# Reshaping a nanobody's interface with BadR

The target is the bacterial transcriptional activatory protein BadR: MPQERRTEQGEAVTALILDVFRLNGRLLIEGDRLVSGLGLTSARWQILGAIAYADQPESVAAHARTMGVHRQGVQRIVNEMHKEGIIGFEPNPHHKRAHLVVLTQKGKTLYEAAILRQNPWVNELSTGLSLDDLMTAQKVIDLLRTRLEEASTQESES

The starting nanobody, numbered sequentially along its chain, is: QLQLVESGGGLVQAGGSLRLSCTASGSSAVMGWFRQGPGKEREFVASIITRDGITYYADSVKGRFTISRDNAKNTLYLQMNSLKSEDTAVYYCAAGEGGQFGLGFSHWGKGTRVTVSS

Folding the sequences together gives this model.
Amino acid sequence: MPQERRTEQGEAVTALILDVFRLNGRLLIEGDRLVSGLGLTSARWQILGAIAYADQPESVAAHARTMGVHRQGVQRIVNEMHKEGIIGFEPNPHHKRAHLVVLTQKGKTLYEAAILRQNPWVNELSTGLSLDDLMTAQKVIDLLRTRLEEASTQESES
Amino acid sequence: QLQLVESGGGLVQAGGSLRLSCTASGSSAVMGWFRQGPGKEREFVASIITRDGITYYADSVKGRFTISRDNAKNTLYLQMNSLKSEDTAVYYCAAGEGGQFGLGFSHWGKGTRVTVSS
């Protein structure tokens, strides 16, 4: 008798997840190429973006949670950018040691320059794709991410 | 999850005005309006960046539509003046976040219908 197999939906989600991993790798490589002349990398760019659009200054730990990555890696990159005058620290009224991170004027200028390089690239990347298809893909990816985040929260509480 | 609820749609005569509202359950880096006319794909109308208030408009609505935001109420507005029959559409509120590649819309309302009669 055959062992239990994936459903059709399970097979389709598996294939999608594999493509998400491959796409992520390619996006990081393209990000590095797009900003190589600015002294940035994809990793630095991710952190600048999280800080640039936050409604208010946040700690490194808060940004790492939002980005879905380990705090220690984010802290190391933030410290490097601080030394380079890209990021500043401000006192955190709610935490003695966990400073808030902000962009300096240099950091704002670098992030804006990166966006100017990205705009024509993303327009070319999107050529021929329908908006409806893109929105459906985003909805599915968001649903999967949400399910995984809820499962992690449940296990942490038990 | 961020919830977006549009209101203010209705029937209006060509040349008239209408104001759409969108109430958000929380804050986001960017908010905007999209629309989908009969038999057409959804298209961008206008957006506003929460932190600095910078606005962007599609060419087809420049000078006629104004996007604005009430930060205290997390409410987005679209003032639509000099309406034309081609503005007939379901209008969707959208919200998004920023990151490595800039701003992207990730949350959408269910839409409000605007019909412009000739």

Nothing here was measured: all structures and effects on binding are a model's predictions.

## The binder's loops around target Tyr53 and Asp55

Step 1 makes the binder mutations G98M and G102S in CDR3, the third binding loop. Gly98 grazes target Gly49 and Tyr53, and Gly102 grazes target Tyr111 and Ile115. The pair is predicted to weaken binding greatly and is dropped. No reliable binding geometry emerges, perhaps because the loop needs glycine's small size or flexibility.

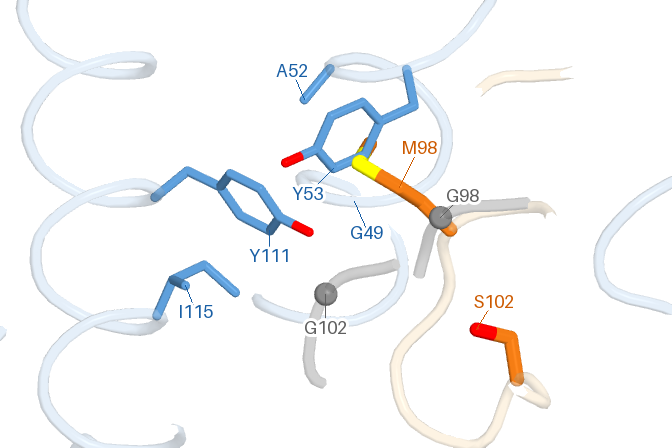
G98M and G102S are overlaid on the earlier pose, with old side chains gray, new ones orange, and target residues, including Tyr53 and Tyr111, blue. The close-ups each come from a single predicted structure, whose polar contacts are dashed; some don't hold up in repeat predictions, and the text doesn't count them.

Step 2 tries T50Y and R51V in CDR2, where Thr50 brushes target Asp55 and Arg51 hydrogen-bonds to the backbone of target Ala52. Far inferior by the score, this variant is also discarded. Valine cannot make that side-chain bond, but without a dependable pose the cause is uncertain.

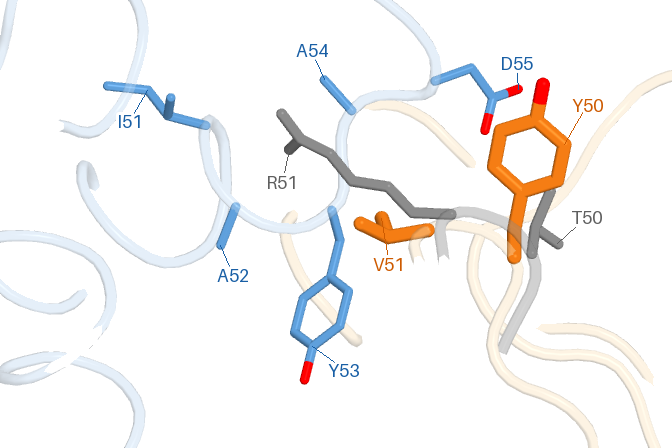
T50Y and R51V are overlaid on the earlier pose near target Ala52 and Asp55.

Step 3 pairs T50H with S106N, replacing residues that only skim target Asp55 and Gln138, respectively. The result is superior by the score and becomes the best design so far. His50 and Asn106 now rest against those same partners, suggesting that larger polar side chains close small gaps, though either could supply the gain.

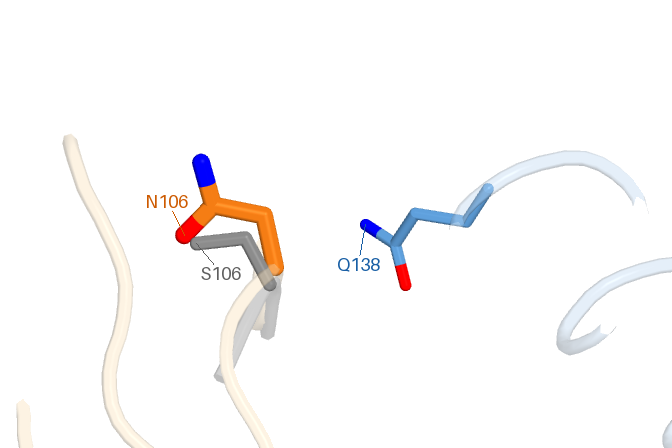
S106N is shown beside target Gln138.

## The target's Trp45 helix and the surrounding contacts

Step 4 introduces Q100Y and L103S. Binder Gln100 lies against target Ser42, Trp45 and Gln46, with side-chain hydrogen bonds to Ser42 and Gln46, while Leu103 leans on target Tyr53. Binding is predicted to weaken sharply, so neither mutation stays. The variant cannot be placed confidently; a rigid tyrosine may fit poorly, or serine may sacrifice nonpolar contact.

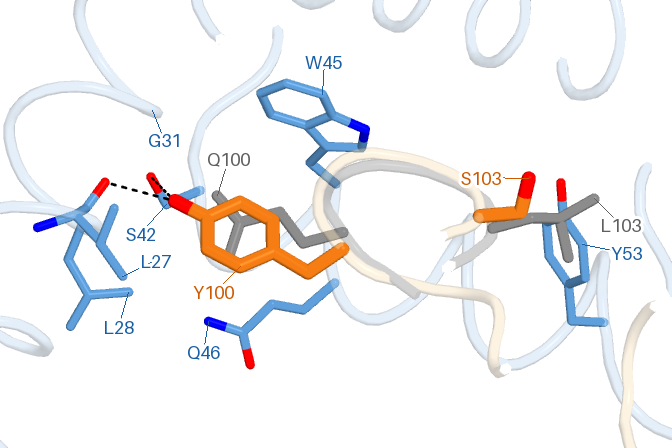
Q100Y and L103S appear with target Ser42, Trp45, Gln46 and Tyr53.

In step 5, R51L removes the arginine bonded to target Ala52, and Q100M replaces the glutamine bonded to target Ser42 and Gln46. Predicted binding is about unchanged, and the pair is not adopted. Leu51 meets target Gln56 and Pro57, while Met100 retains glutamine's packing and reaches target Leu28 and Gly31. Binder Phe101 gains target Leu27, but binder Ser27 and Arg42 lose target Asp55 and Met135, respectively. Gains and losses plausibly cancel.

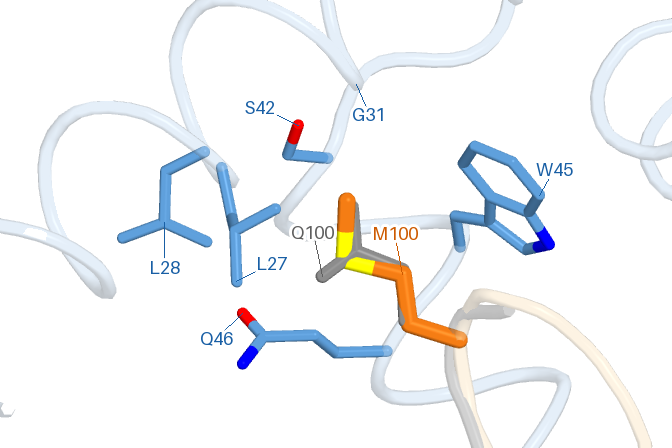
Q100M is shown among target Leu28, Gly31, Ser42, Trp45 and Gln46.

Step 6 combines V30I, at a binder position with no stable target contact, with R51L, again removing the bond to target Ala52. The variant is inferior by the score and is set aside. Ile30 finds no steady partner, and Leu51 only brushes target Ala52, Ala54 and Asp55. A new backbone hydrogen bond from binder Phe101 to target Gln118 apparently fails to compensate.

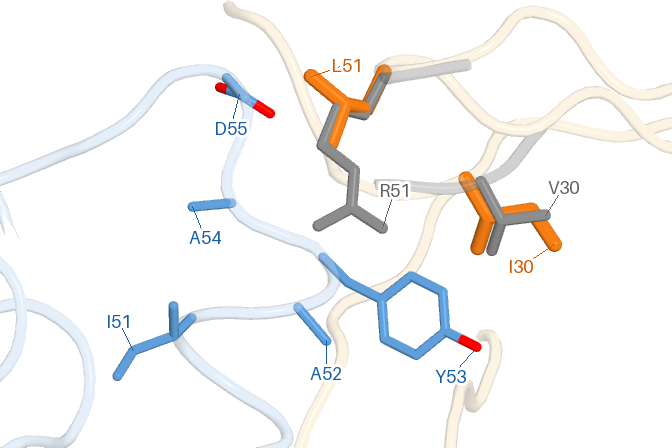
V30I and R51L appear with target residues Ile51 through Asp55.

Step 7 applies H50T and N106R to the residues resting on target Asp55 and Gln138. This is predicted to weaken binding, so His50 and Asn106 stay. Although binder Phe101 again bonds to target Gln118, Thr50 hardly reaches target Asp55, and Arg106 sits near target Arg145. Lost packing and repulsion between positive charges are both likely costs.

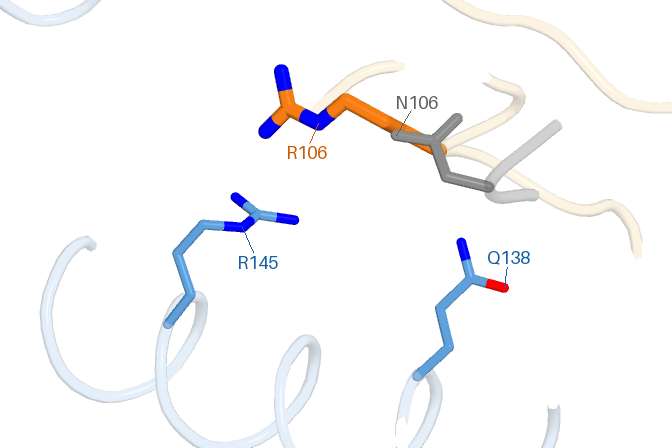
N106R is shown with target Gln138 and Arg145.

Step 8 makes R51L, Y56K, Q100M and F105Y. Arg51 bonds to target Ala52, Gln100 to target Ser42 and Gln46, and the Phe105 backbone to target Gln138; Tyr56 has no steady partner. The combination is predicted to strengthen binding and becomes the best design so far.

Leu51 and Met100 pack much as in step 5, with the same gains and losses elsewhere. Lys56 forms a salt bridge with target Glu112, while Tyr105 has no lasting contact. Because step 5 is neutral, the gain appears to require Y56K or F105Y, with the charge pairing the likelier explanation.

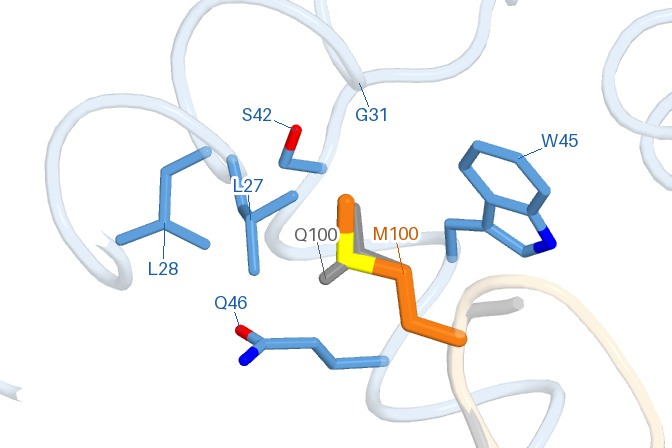
Q100M appears with target Leu28, Ser42, Trp45 and Gln46.

## The CDR3 tip and target Tyr111 to Trp121

Step 9 tests A29I and F101L. Ala29 touches target Tyr53, while Phe101 nestles among target Leu27, Gly31, Trp45, Gln118 and Trp121. By the score the variant is far inferior, and it is dropped. Its pose is uncertain; leucine may fill the aromatic pocket poorly, or isoleucine may crowd target Tyr53.

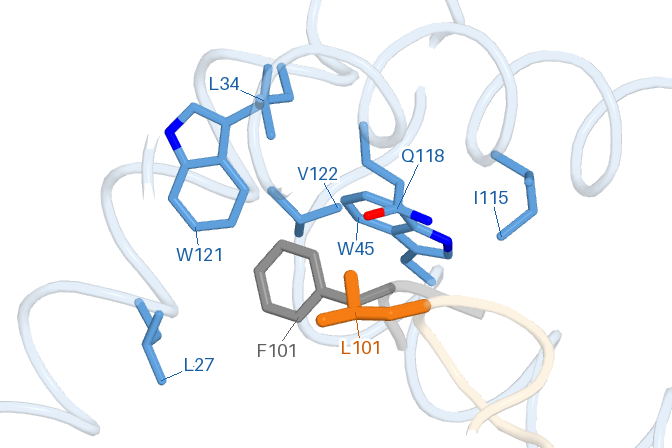
F101L is shown among target Leu27, Trp45, Gln118 and Trp121.

Step 10 brings together S28K, K56Y, G99H and F101E. Ser28 skims target Asp55, Lys56 pairs with target Glu112, the Gly99 backbone hydrogen-bonds to target Tyr111, and Phe101 occupies its pocket. A large predicted weakening of binding rules the set out. No convincing pose remains. Burying glutamate among tryptophans and losing the salt bridge could each contribute.

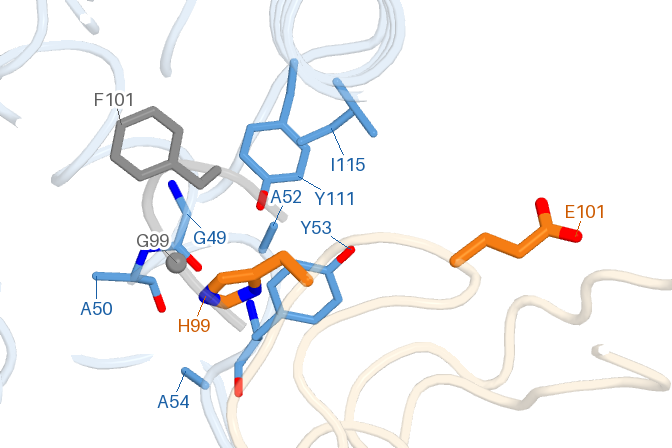
F101E and G99H are overlaid on the earlier pose near target Tyr53, Tyr111 and Ile115.

Step 11 surrounds binder Phe101 with G99I, M100L, G102M and L103W. Both glycines adjoin target Tyr111, Met100 lies along the target's Trp45 helix, and Leu103 contacts target Tyr53. The design is far inferior by the score and is not kept. Its placement is unresolved, possibly because the added bulk and branching distort the loop.

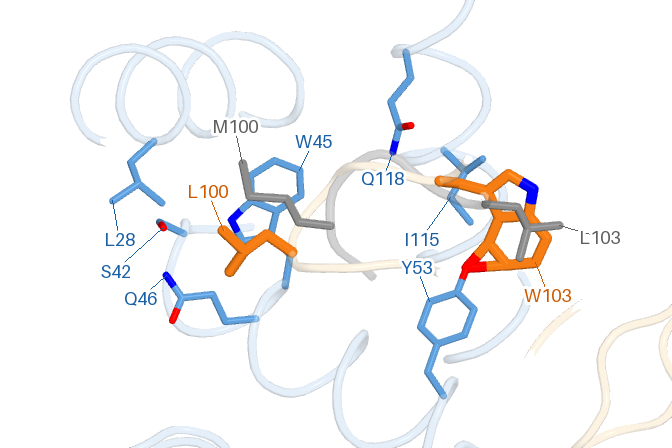
M100L and L103W appear with target Ser42, Trp45, Gln46 and Tyr53.

## The target's Gly49 to Asp55 stretch and its neighbors

In step 12, S27F and G98M enlarge residues with only glancing contacts: Ser27 with target Asp55, and Gly98 with target Gly49 and Tyr53. The pair is predicted to weaken binding severely and is discarded. There is no trustworthy pose to interpret, but G98M, shared with step 1, is a reasonable suspect.

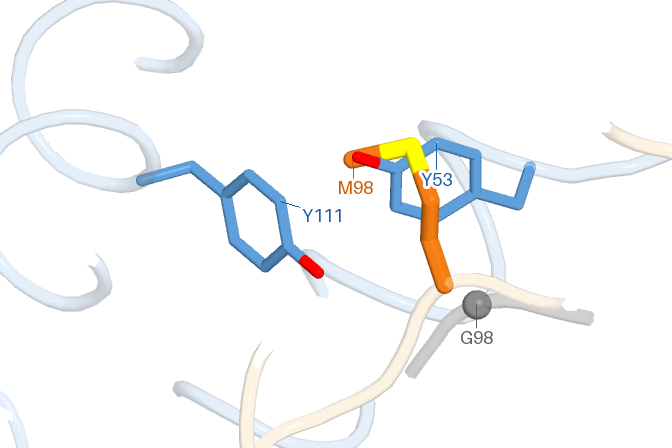
G98M is overlaid on the earlier pose beside target Tyr53 and Tyr111.

Step 13 makes S28Y, G99L, F101I and G102I. Ser28 borders target Asp55, the glycines adjoin target Tyr111, and Phe101 contacts target Trp45 and Trp121. Far inferior by the score, the set is left behind. The model finds no assured placement, perhaps because the loop loses both its aromatic ring and the flexibility on either side.

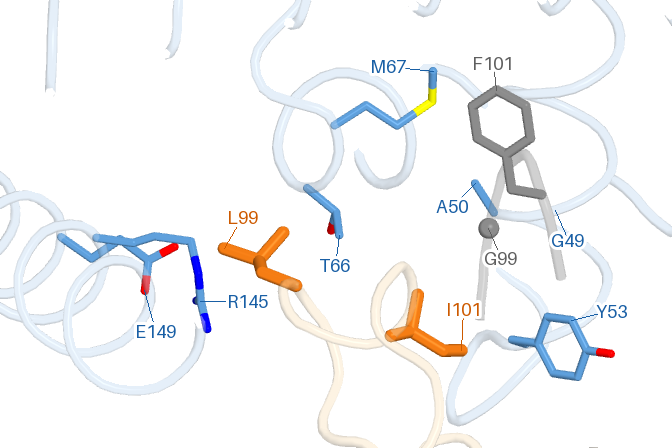
F101I and G99L are overlaid on the earlier pose with target Gly49, Tyr53, Met67 and Arg145.

Step 14 tries H50R and L103V. His50 rests on target Asp55 and hydrogen-bonds to its backbone, while Leu103 lies against target Tyr53. These mutations are predicted to strengthen binding, and both are carried forward. Arg50 and Val103 keep the same packing partners; binder Val30 gains target Tyr53, and Met100 loses target Leu28. Arginine may complement the aspartate's charge, although no salt bridge appears, and the smaller valine may let the binder settle around the tyrosine.

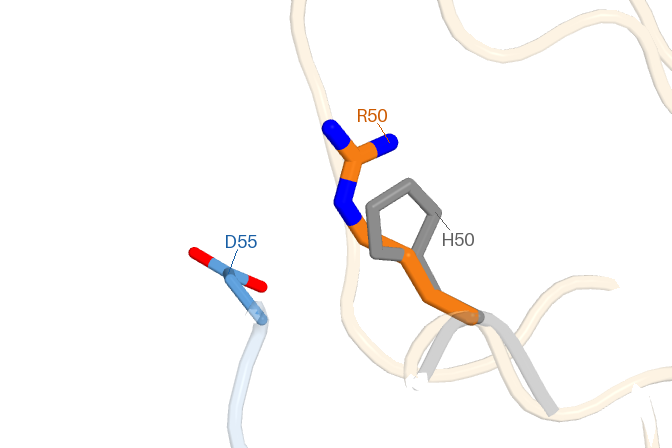
H50R is shown beside target Asp55.

Step 15 combines I54H, G98F, F101W and G102T. Ile54 lightly touches target Lys108, Gly98 target Tyr53, and Gly102 target Ile115, while Phe101 fills its pocket. The variant is far inferior by the score to the best design so far and is dropped. With no reliable pose, crowding at the loop tip is only a plausible guess.

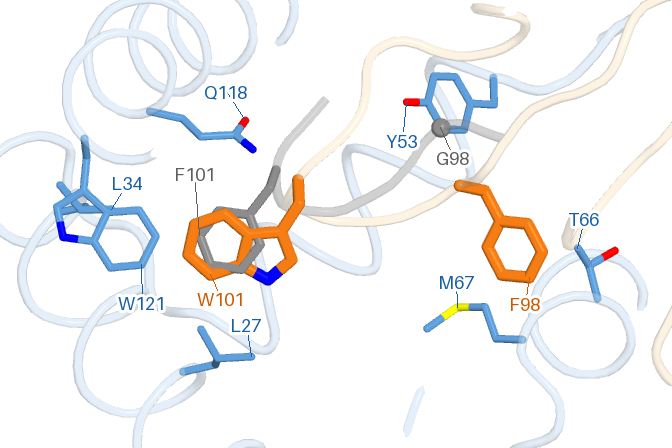
F101W and G98F appear with target Leu27, Tyr53, Gln118 and Trp121.

Step 16 introduces S28G, I49V, G99N and G102Q. Ser28 grazes target Asp55, Ile49 presses on target Tyr53, and both glycines border target Tyr111. Binding is predicted to weaken greatly, and none is retained. The pose is again unresolved, hinting that polar replacements suit these glycine positions no better than nonpolar ones.

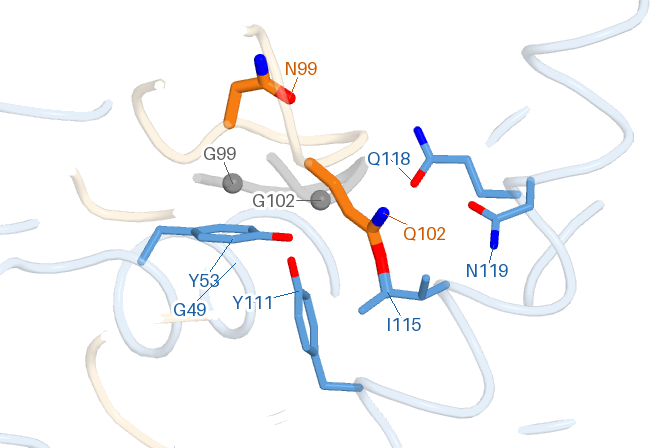
G99N and G102Q are shown with target Tyr53, Tyr111 and Ile115.

## The whole interface

The best design overall comes from step 14 and carries T50R, R51L, Y56K, Q100M, L103V, F105Y and S106N: QLQLVESGGGLVQAGGSLRLSCTASGSSAVMGWFRQGPGKEREFVASIIRLDGITKYADSVKGRFTISRDNAKNTLYLQMNSLKSEDTAVYYCAAGEGGMFGVGYNHWGKGTRVTVSS

It is far superior to the start by the score, and its interface is predicted with moderate confidence.

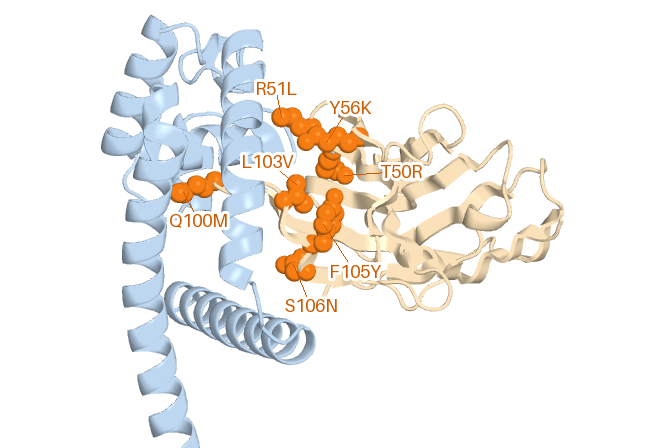
The final complex shows the target in pale blue and the binder in pale orange, with side chains changed from the start as orange spheres.

The predictions favor a binder that seats Phe101 among target Leu27, Trp45, Gln118 and Trp121, with a flexible, unbranched methionine or glutamine at position 100. Modest nonpolar side chains at binder positions 29, 30, 49 and 103 surround target Tyr53, and Leu51 covers target Gln56 and Pro57. Polar residues complete the surface: binder Arg50 meets target Asp55, Asn106 meets target Gln138, and Gln1 hydrogen-bonds to target Asp142. Binder Lys56 may help, although its salt bridge is not among the final design's predicted contacts.

The predictions argue against a positive charge near target Arg145, and most strongly against replacing binder Gly98, Gly99, Phe101 or Gly102. None of these is mutated alone, but every variant that alters one is far inferior by the score. The favored CDR3 keeps its phenylalanine, its surrounding glycines and the backbone hydrogen bond from Gly99 to target Tyr111.